Student: The target is a bacteriophage protein from Yersiniaceae: MRELKPNEQINRLSGAVKDMDCLSRQALSEIVAITDLLLHWMESPECYHHIDKVADALTLISYRAQETIDNVGREAESVGCEYVDHDRERRHAAAHQYKTGRGEHA

The starting design is an antibody Fv: VH: QVQLVQSEAEVKKPGSSVKVSCKASGGSFRHYEISWVRQAPGQGLEWMGGIFALAGKANYAQKFQGRVTITADKSTSTAYMELSSLRSEDTAVYYCARRSFHYYDDYLRFFDYWGQGTLVTVSS VL: DIQMTQSPSSLSASVGDRVTITCRASQSVSYYLNWYQQKPGKAPKLLIYAAYDLYSGVPSRFSGSGSGTDFTLTISSLQPEDFATYYCQQERYGRWTFGQGTKVEIK

Folding the sequences together gives this model.
Amino acid sequence: MRELKPNEQINRLSGAVKDMDCLSRQALSEIVAITDLLLHWMESPECYHHIDKVADALTLISYRAQETIDNVGREAESVGCEYVDHDRERRHAAAHQYKTGRGEHA
Amino acid sequence: QVQLVQSEAEVKKPGSSVKVSCKASGGSFRHYEISWVRQAPGQGLEWMGGIFALAGKANYAQKFQGRVTITADKSTSTAYMELSSLRSEDTAVYYCARRSFHYYDDYLRFFDYWGQGTLVTVSS
Amino acid sequence: DIQMTQSPSSLSASVGDRVTITCRASQSVSYYLNWYQQKPGKAPKLLIYAAYDLYSGVPSRFSGSGSGTDFTLTISSLQPEDFATYYCQQERYGRWTFGQGTKVEIK
Repeated sequence: MRELKPNEQINRLSGAVKDMDCLSRQALSEIVAITDLLLHWMESPECYHHIDKVADALTLISYRAQETIDNVGREAESVGCEYVDHDRERRHAAAHQYKTGRGEHA
Repeated sequence: QVQLVQSEAEVKKPGSSVKVSCKASGGSFRHYEISWVRQAPGQGLEWMGGIFALAGKANYAQKFQGRVTITADKSTSTAYMELSSLRSEDTAVYYCARRSFHYYDDYLRFFDYWGQGTLVTVSS
Repeated sequence: DIQMTQSPSSLSASVGDRVTITCRASQSVSYYLNWYQQKPGKAPKLLIYAAYDLYSGVPSRFSGSGSGTDFTLTISSLQPEDFATYYCQQERYGRWTFGQGTKVEIK
């Protein structure tokens, strides 16, 4: 079944790009704001009475970043545009070969 | 050591709902994601969804969207999974499991600690 | 969604045998593949993550290989305690998928 016209393809890709832009900018803006506040607070001795709250904030930053990676990745995958870091894959494989004593080039 | 203890087995009628609990101890519950995975008798494992307790945010597998509700109570370090509109096909052992994410080395994720499982039997 | 297909569904082997279990993904999952062991009546237990890396406390007779779509779990010398069902599992972008499992029986 033919599913698309040229304008429908452009609209689908445009929608995904806009969605990824929105998702990325919202999350990065939140992370910048939180990390700026934490760094400023860490210049004060009072911060070190509340290390648990600093840990919570860092955990939330990490979760928000990973959630955004997932959401952006899903958008890109849905339109066939997923980025794959083949160099990272090769480095992972090479490190494994070194650890097992298999020093052959891949 | 992290330990996940689940509520006892339940027998339910079709059309009803079930709520399984998963109490965490020996770790920082609020900093981890708890997922729910089920296993029908003689079948494989099926991810249902999970929750990040600190933010109170849950996500769900598409198959279960609209039927499952996952919640967490930080004060008791307990996660809950509620499955509604039960059918005989929902007869399974339901596990909670902690997702690794303390250190996202290479963004790898896996389930490192599991509850003992809760058998839910749906019979007419 | 990404489907994970394991082969074989079951096998019988003797203590000391080399056992190989395969897992095929319907599309590339890079190296984001984990292996779990499940004994009857017990919860699954992580064996291998990142296709190759042994989880803490896992005996060195277990090894993983592969990338992309084709993955292998190998038990170099089967022991009596290795009687279990083995599952591959992938996760990308918050979507978790398990293979259907491979039951390993000791002759």

How does it sit?

Tutor: It lies along a largely helical surface. I mark heavy and light chain residues H: and L:, numbered sequentially along each chain, and leave target residues unprefixed. CDR-H1 and CDR-H2 cover the stretch from D56 to E67, CDR-H3 reaches D70 and R88, and the light chain meets R74, E77, E82 and the helix carrying E89, H92 and H96. All structures and outcomes here come from computation, not from measured binding.

Student: What does H:D106Y+L:Y93T do? H:D106 in CDR-H3 forms a salt bridge with R88, and L:Y93 in CDR-L3 lies against D70, G73, R74 and E82.

Tutor: The calculation disfavors it. The new tyrosine meets Q66 and I69 instead of R88, while threonine keeps G73 and R74 but misses D70 and E82. Either the lost charge pair or the shorter reach could be responsible.

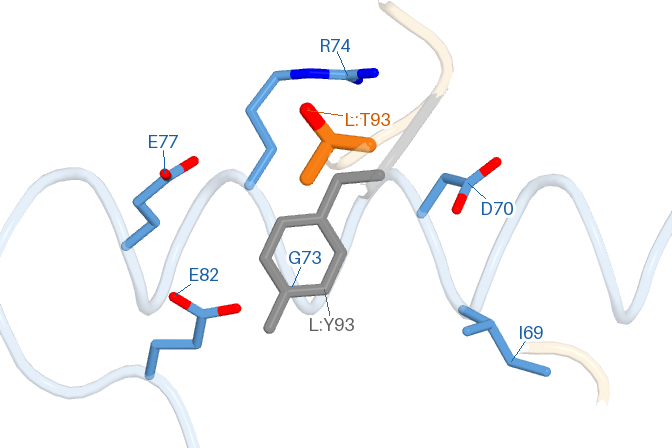
L:Y93T near G73, R74 and E82, with the old side chain gray, the new one orange and target residues blue. Only one of the repeated predictions is pictured each time, with dashes for its possible hydrogen bonds; only those that persist from model to model count as bonds in the text.

Student: And H:S28N+H:R30K, in CDR-H1? H:S28 has no lasting target contact, and H:R30 pairs with D56.

Tutor: This design is more likely to bind, by the model, and becomes the best design so far. Lysine preserves the salt bridge, and asparagine stays clear of the target. Elsewhere, H:D105 gains bonds to R88 and R91, though the local contacts don't explain the improvement.

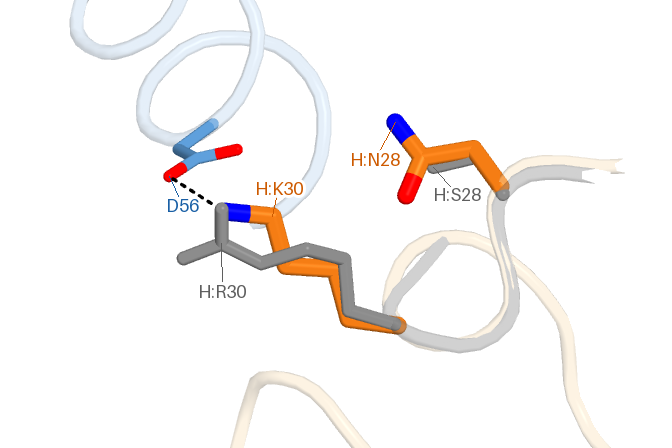
H:S28N+H:R30K, shown with D56.

Student: Building on that, what about H:Y107R+L:Y93S? H:Y107 in CDR-H3 touches Q66, while L:Y93 covers G73, R74 and E82.

Tutor: The pair is expected to hurt. Arginine lands near R88, where like charges probably repel. Serine keeps a backbone hydrogen bond to R74 and adds a bond to E77, but loses the ring's broad contact.

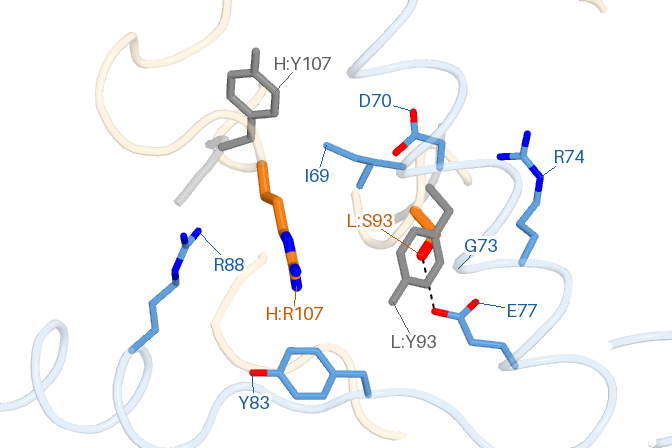
L:Y93S+H:Y107R, with R74, E77 and R88.

Student: Take H:K57Y+L:Y93K. H:K57 in CDR-H2 touches Y63 and pairs with E67, and L:Y93 hydrogen-bonds to E82.

Tutor: The predicted outcome is about the same, so neither is kept. H:Y57 touches only Y63. L:K93 still spans G73 and R74 and forms a salt bridge with E82, suggesting that a long side chain can stand in for the ring.

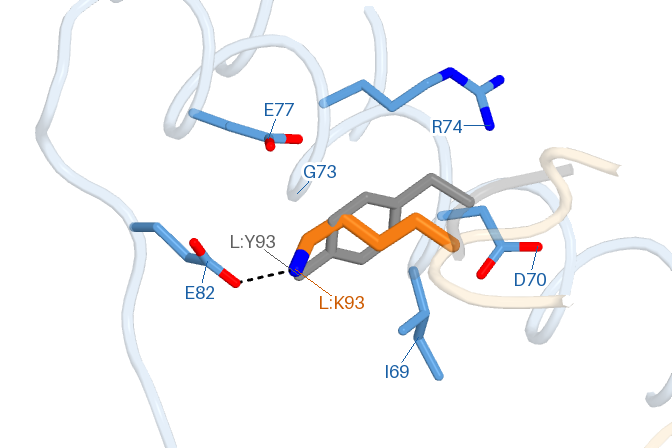
L:Y93K beside G73, R74 and E82.

Student: How does H:A55L+L:G94H fare? H:A55 in CDR-H2 only grazes L60, as L:G94 in CDR-L3 does D70 and R74.

Tutor: It is far less likely to bind, by the model. Leucine reaches L60 and Y63, and histidine hydrogen-bonds to D70, while H:D105 loses R91. The added contacts don't explain such a drop. Perhaps one loop needs its small residue to hold its shape.

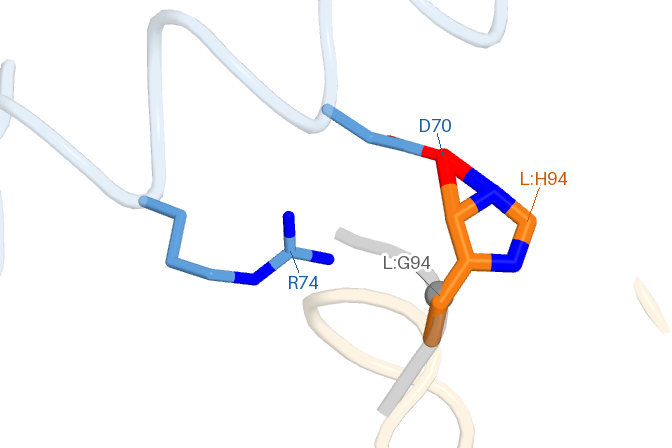
L:G94H with D70 and R74.

Student: What of H:R109I+L:Y93G? H:R109 in CDR-H3 has a salt bridge with D70, and L:Y93 rests on G73, R74 and E82.

Tutor: This step is disfavored by the calculation. Isoleucine makes no stable contact, and glycine retains only the backbone bond to R74. Both side-chain interactions vanish together, so their costs can't be separated.

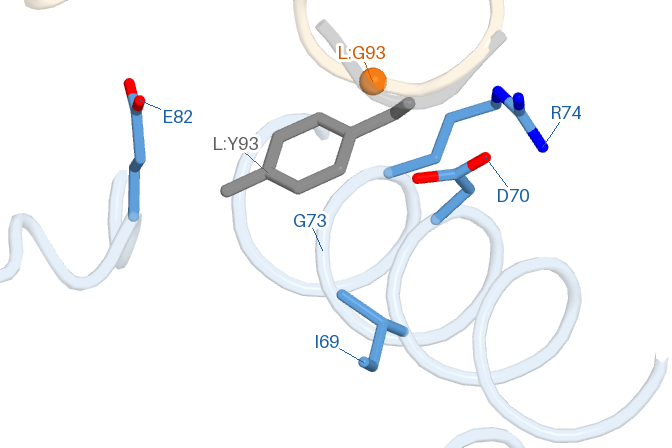
L:Y93G near G73, R74 and E82.

Student: Consider H:F52L+H:D105N. H:F52 in CDR-H2 leans on T59 and Y63, while H:D105 in CDR-H3 contacts R88 and pairs with R91.

Tutor: The model sees little difference, and the best design so far stands. Leucine keeps Y63, and asparagine keeps a backbone bond to R88. The T59 contact and the R91 salt bridge therefore look dispensable here.

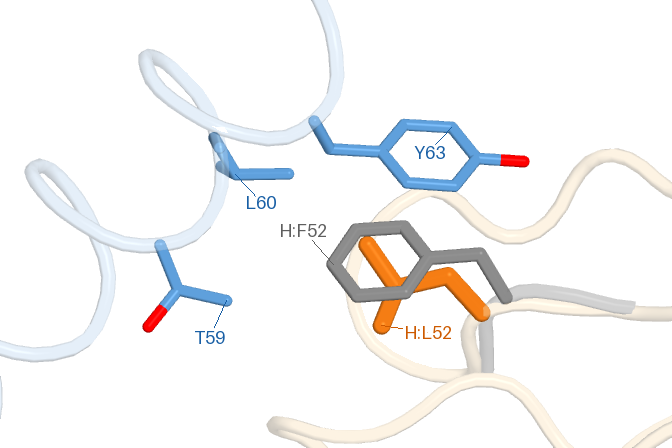
H:F52L beside T59, L60 and Y63.

Student: And L:Y52L+L:E91F? L:Y52 in CDR-L2 sits against H92 and H96, and L:E91 in CDR-L3 has no persistent contact.

Tutor: These are expected to help, and both carry forward. Leucine still touches both histidines and adds a backbone hydrogen bond to H96, while phenylalanine stays off the target. CDR-H3 also rearranges, with H:D105 pairing with R88 instead of R91. A better fit at H96 may contribute, as may removing an acid that started near D70, but neither substitution is isolated.

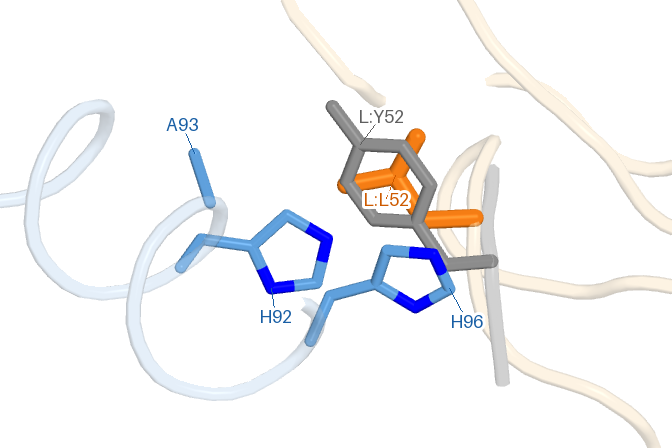
L:Y52L with H92, A93 and H96.

Student: From there, what does L:A50L+L:R95H do? L:A50 in CDR-L2 has a backbone bond to H92, while L:R95 in CDR-L3 lies along R74 and pairs with E77.

Tutor: Binding becomes less likely, by the model. Leucine adds contact with H92, but histidine just brushes R74 and loses E77. Being shorter and mostly neutral, it is plausibly a poor replacement for arginine, although the leucine could also matter.

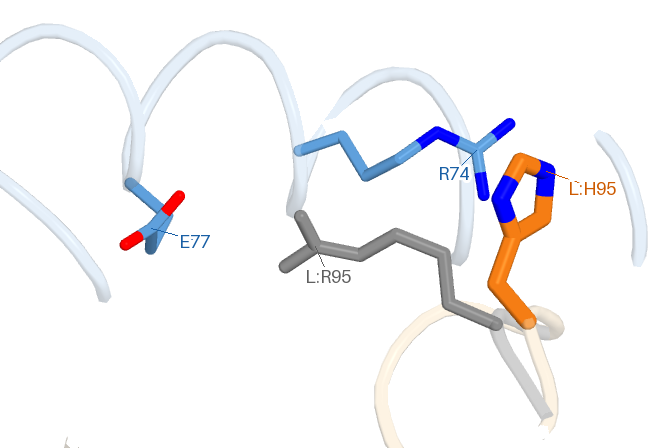
L:R95H near R74 and E77.

Student: What about H:F101H+L:Q27Y? H:F101 in CDR-H3 touches T59, and L:Q27 in CDR-L1 hydrogen-bonds to E77.

Tutor: The calculation has no real preference, so they are dropped. Histidine loses T59, and tyrosine only skims E77. Other residues still hold both sites, which may be why little changes.

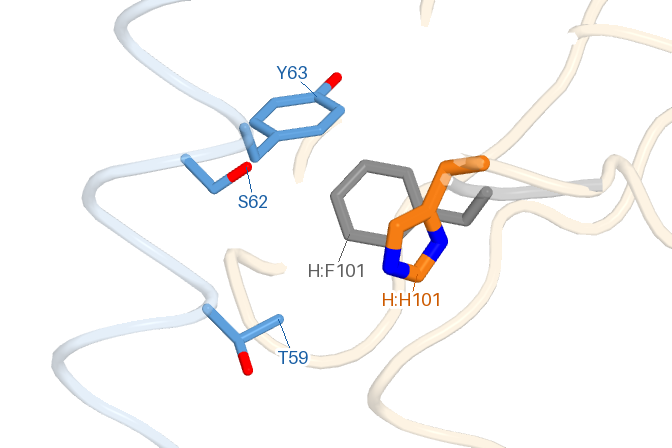
H:F101H with T59, S62 and Y63.

Student: Take H:H31F+L:R92I. H:H31 in CDR-H1 bonds to D56 and touches T59, and L:R92 in CDR-L3 now only grazes E82, Y83 and V84.

Tutor: They are expected neither to help nor to hurt, and aren't kept. Phenylalanine retains T59 without the hydrogen bond, and isoleucine makes no lasting contact. Both lost interactions appear secondary.

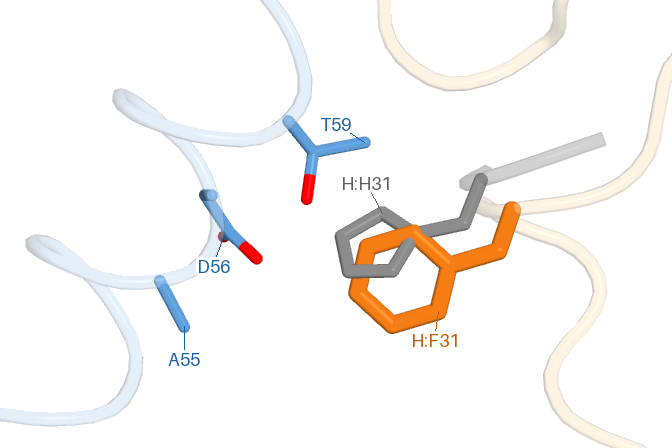
H:H31F beside A55, D56 and T59.

Student: How about H:Y107Q+H:R109Q? H:Y107 now rests against R88 and H92, while H:R109 touches Q66 and pairs with D70.

Tutor: The calculation strongly disfavors this. H:Q107 hydrogen-bonds to R88, but H:Q109 hardly reaches Q66, and the D70 salt bridge disappears. H:D106 and L:Y32 also lose their bonds to R88. Neutral amides apparently can't replace the ring and the charge together.

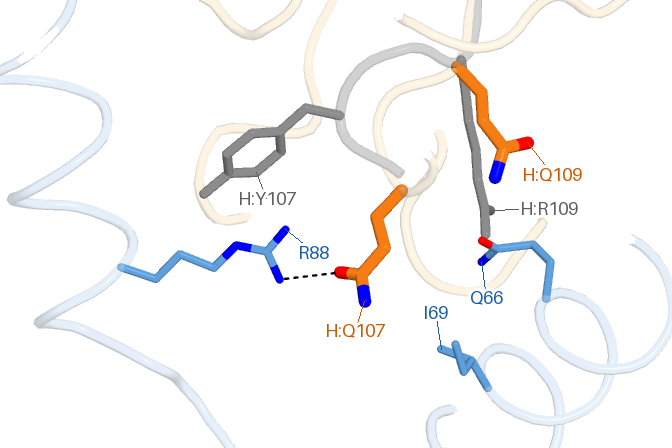
H:Y107Q+H:R109Q near Q66, I69 and R88, with the old binder laid onto the new pose.

Student: And L:L52K+L:D53G, in CDR-L2? L:L52 touches H92 and H96, and both it and L:D53 hydrogen-bond to H96.

Tutor: This is expected to hurt. Lysine touches only H96, glycine scarcely does, and both hydrogen bonds go. The loop probably loses its close fit against the histidines.

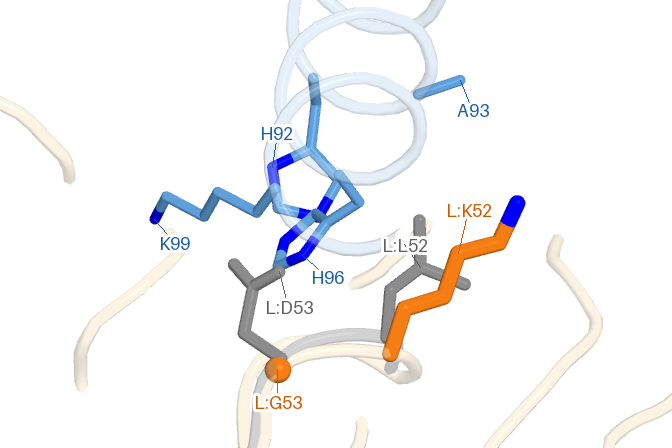
L:L52K+L:D53G with H92, H96 and K99.

Student: What happens with H:Y103W+L:D53T? H:Y103 in CDR-H3 bonds to T59 and touches S62, and L:D53 bonds to H96.

Tutor: It is about as likely to bind, by the model, and isn't adopted. Tryptophan covers T59 and S62, while threonine lightly touches H92 and K99. The aspartate's bond thus seems optional, pointing to the lysine or the glycine's flexibility in the previous step.

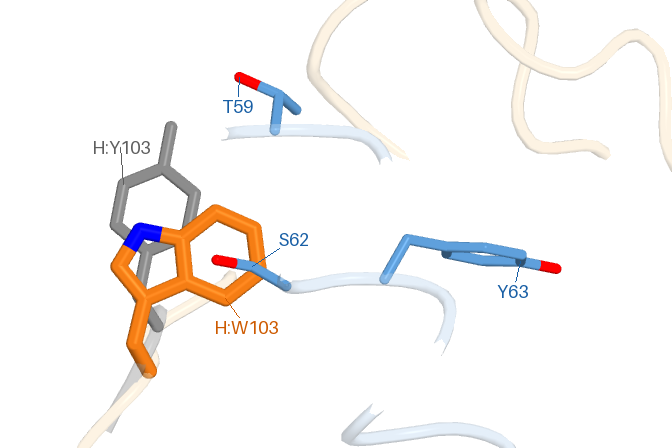
H:Y103W beside T59, S62 and Y63.

Student: What about H:L54Y+H:K57M, in CDR-H2? H:L54 nestles against D56, T59 and L60, and H:K57 pairs with E67.

Tutor: The pair is disfavored by the calculation. Tyrosine keeps only D56, and methionine meets Y63 instead of E67. Losing that salt bridge was tolerated with H:K57Y+L:Y93K, so the leucine's lost fit is the likelier cause, though that remains an inference.

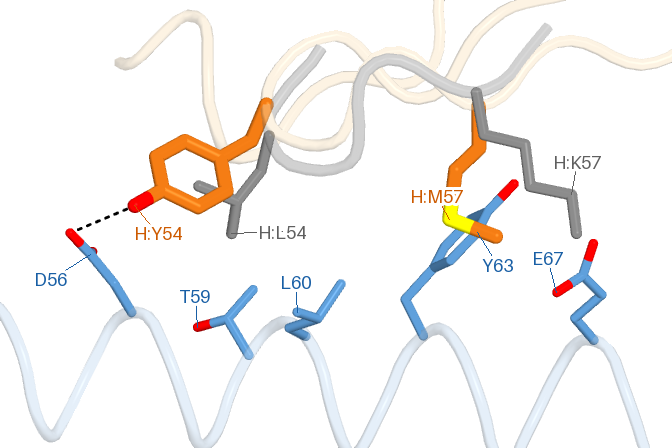
H:L54Y+H:K57M with D56, T59, L60, Y63 and E67.

Student: Which design comes out best overall?

Tutor: The one carrying H:S28N+H:R30K+L:Y52L+L:E91F. By the model it is far more likely to bind than the start, with a moderately confident predicted interface. Its sequence is: VH: QVQLVQSEAEVKKPGSSVKVSCKASGGNFKHYEISWVRQAPGQGLEWMGGIFALAGKANYAQKFQGRVTITADKSTSTAYMELSSLRSEDTAVYYCARRSFHYYDDYLRFFDYWGQGTLVTVSS VL: DIQMTQSPSSLSASVGDRVTITCRASQSVSYYLNWYQQKPGKAPKLLIYAALDLYSGVPSRFSGSGSGTDFTLTISSLQPEDFATYYCQQFRYGRWTFGQGTKVEIK

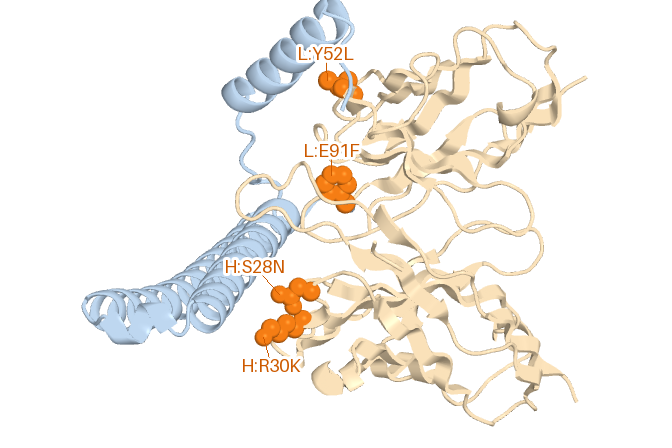
The final complex, with the target pale blue, the binder pale orange and side chains that differ from the start as orange spheres.

Student: So what does this target want from a binder?

Tutor: The predictions favor positive side chains facing its acids: H:K30 at D56, H:R109 at D70 and L:R95 at E77. Around R88 they favor the acid H:D106 and the aromatic H:Y107. They also favor leucine at H:54 against T59 and L60, leucine at L:52 against H92 and H96, and tyrosine or a long lysine at L:93 across G73 and R74.

They argue against putting positive charge beside R88, shortening L:93, enlarging H:A55 and L:G94 together, and above all, among the CDR-H3 changes, replacing both H:Y107 and H:R109 with glutamine. Every step changed a pair of residues, so each single-position preference is an inference.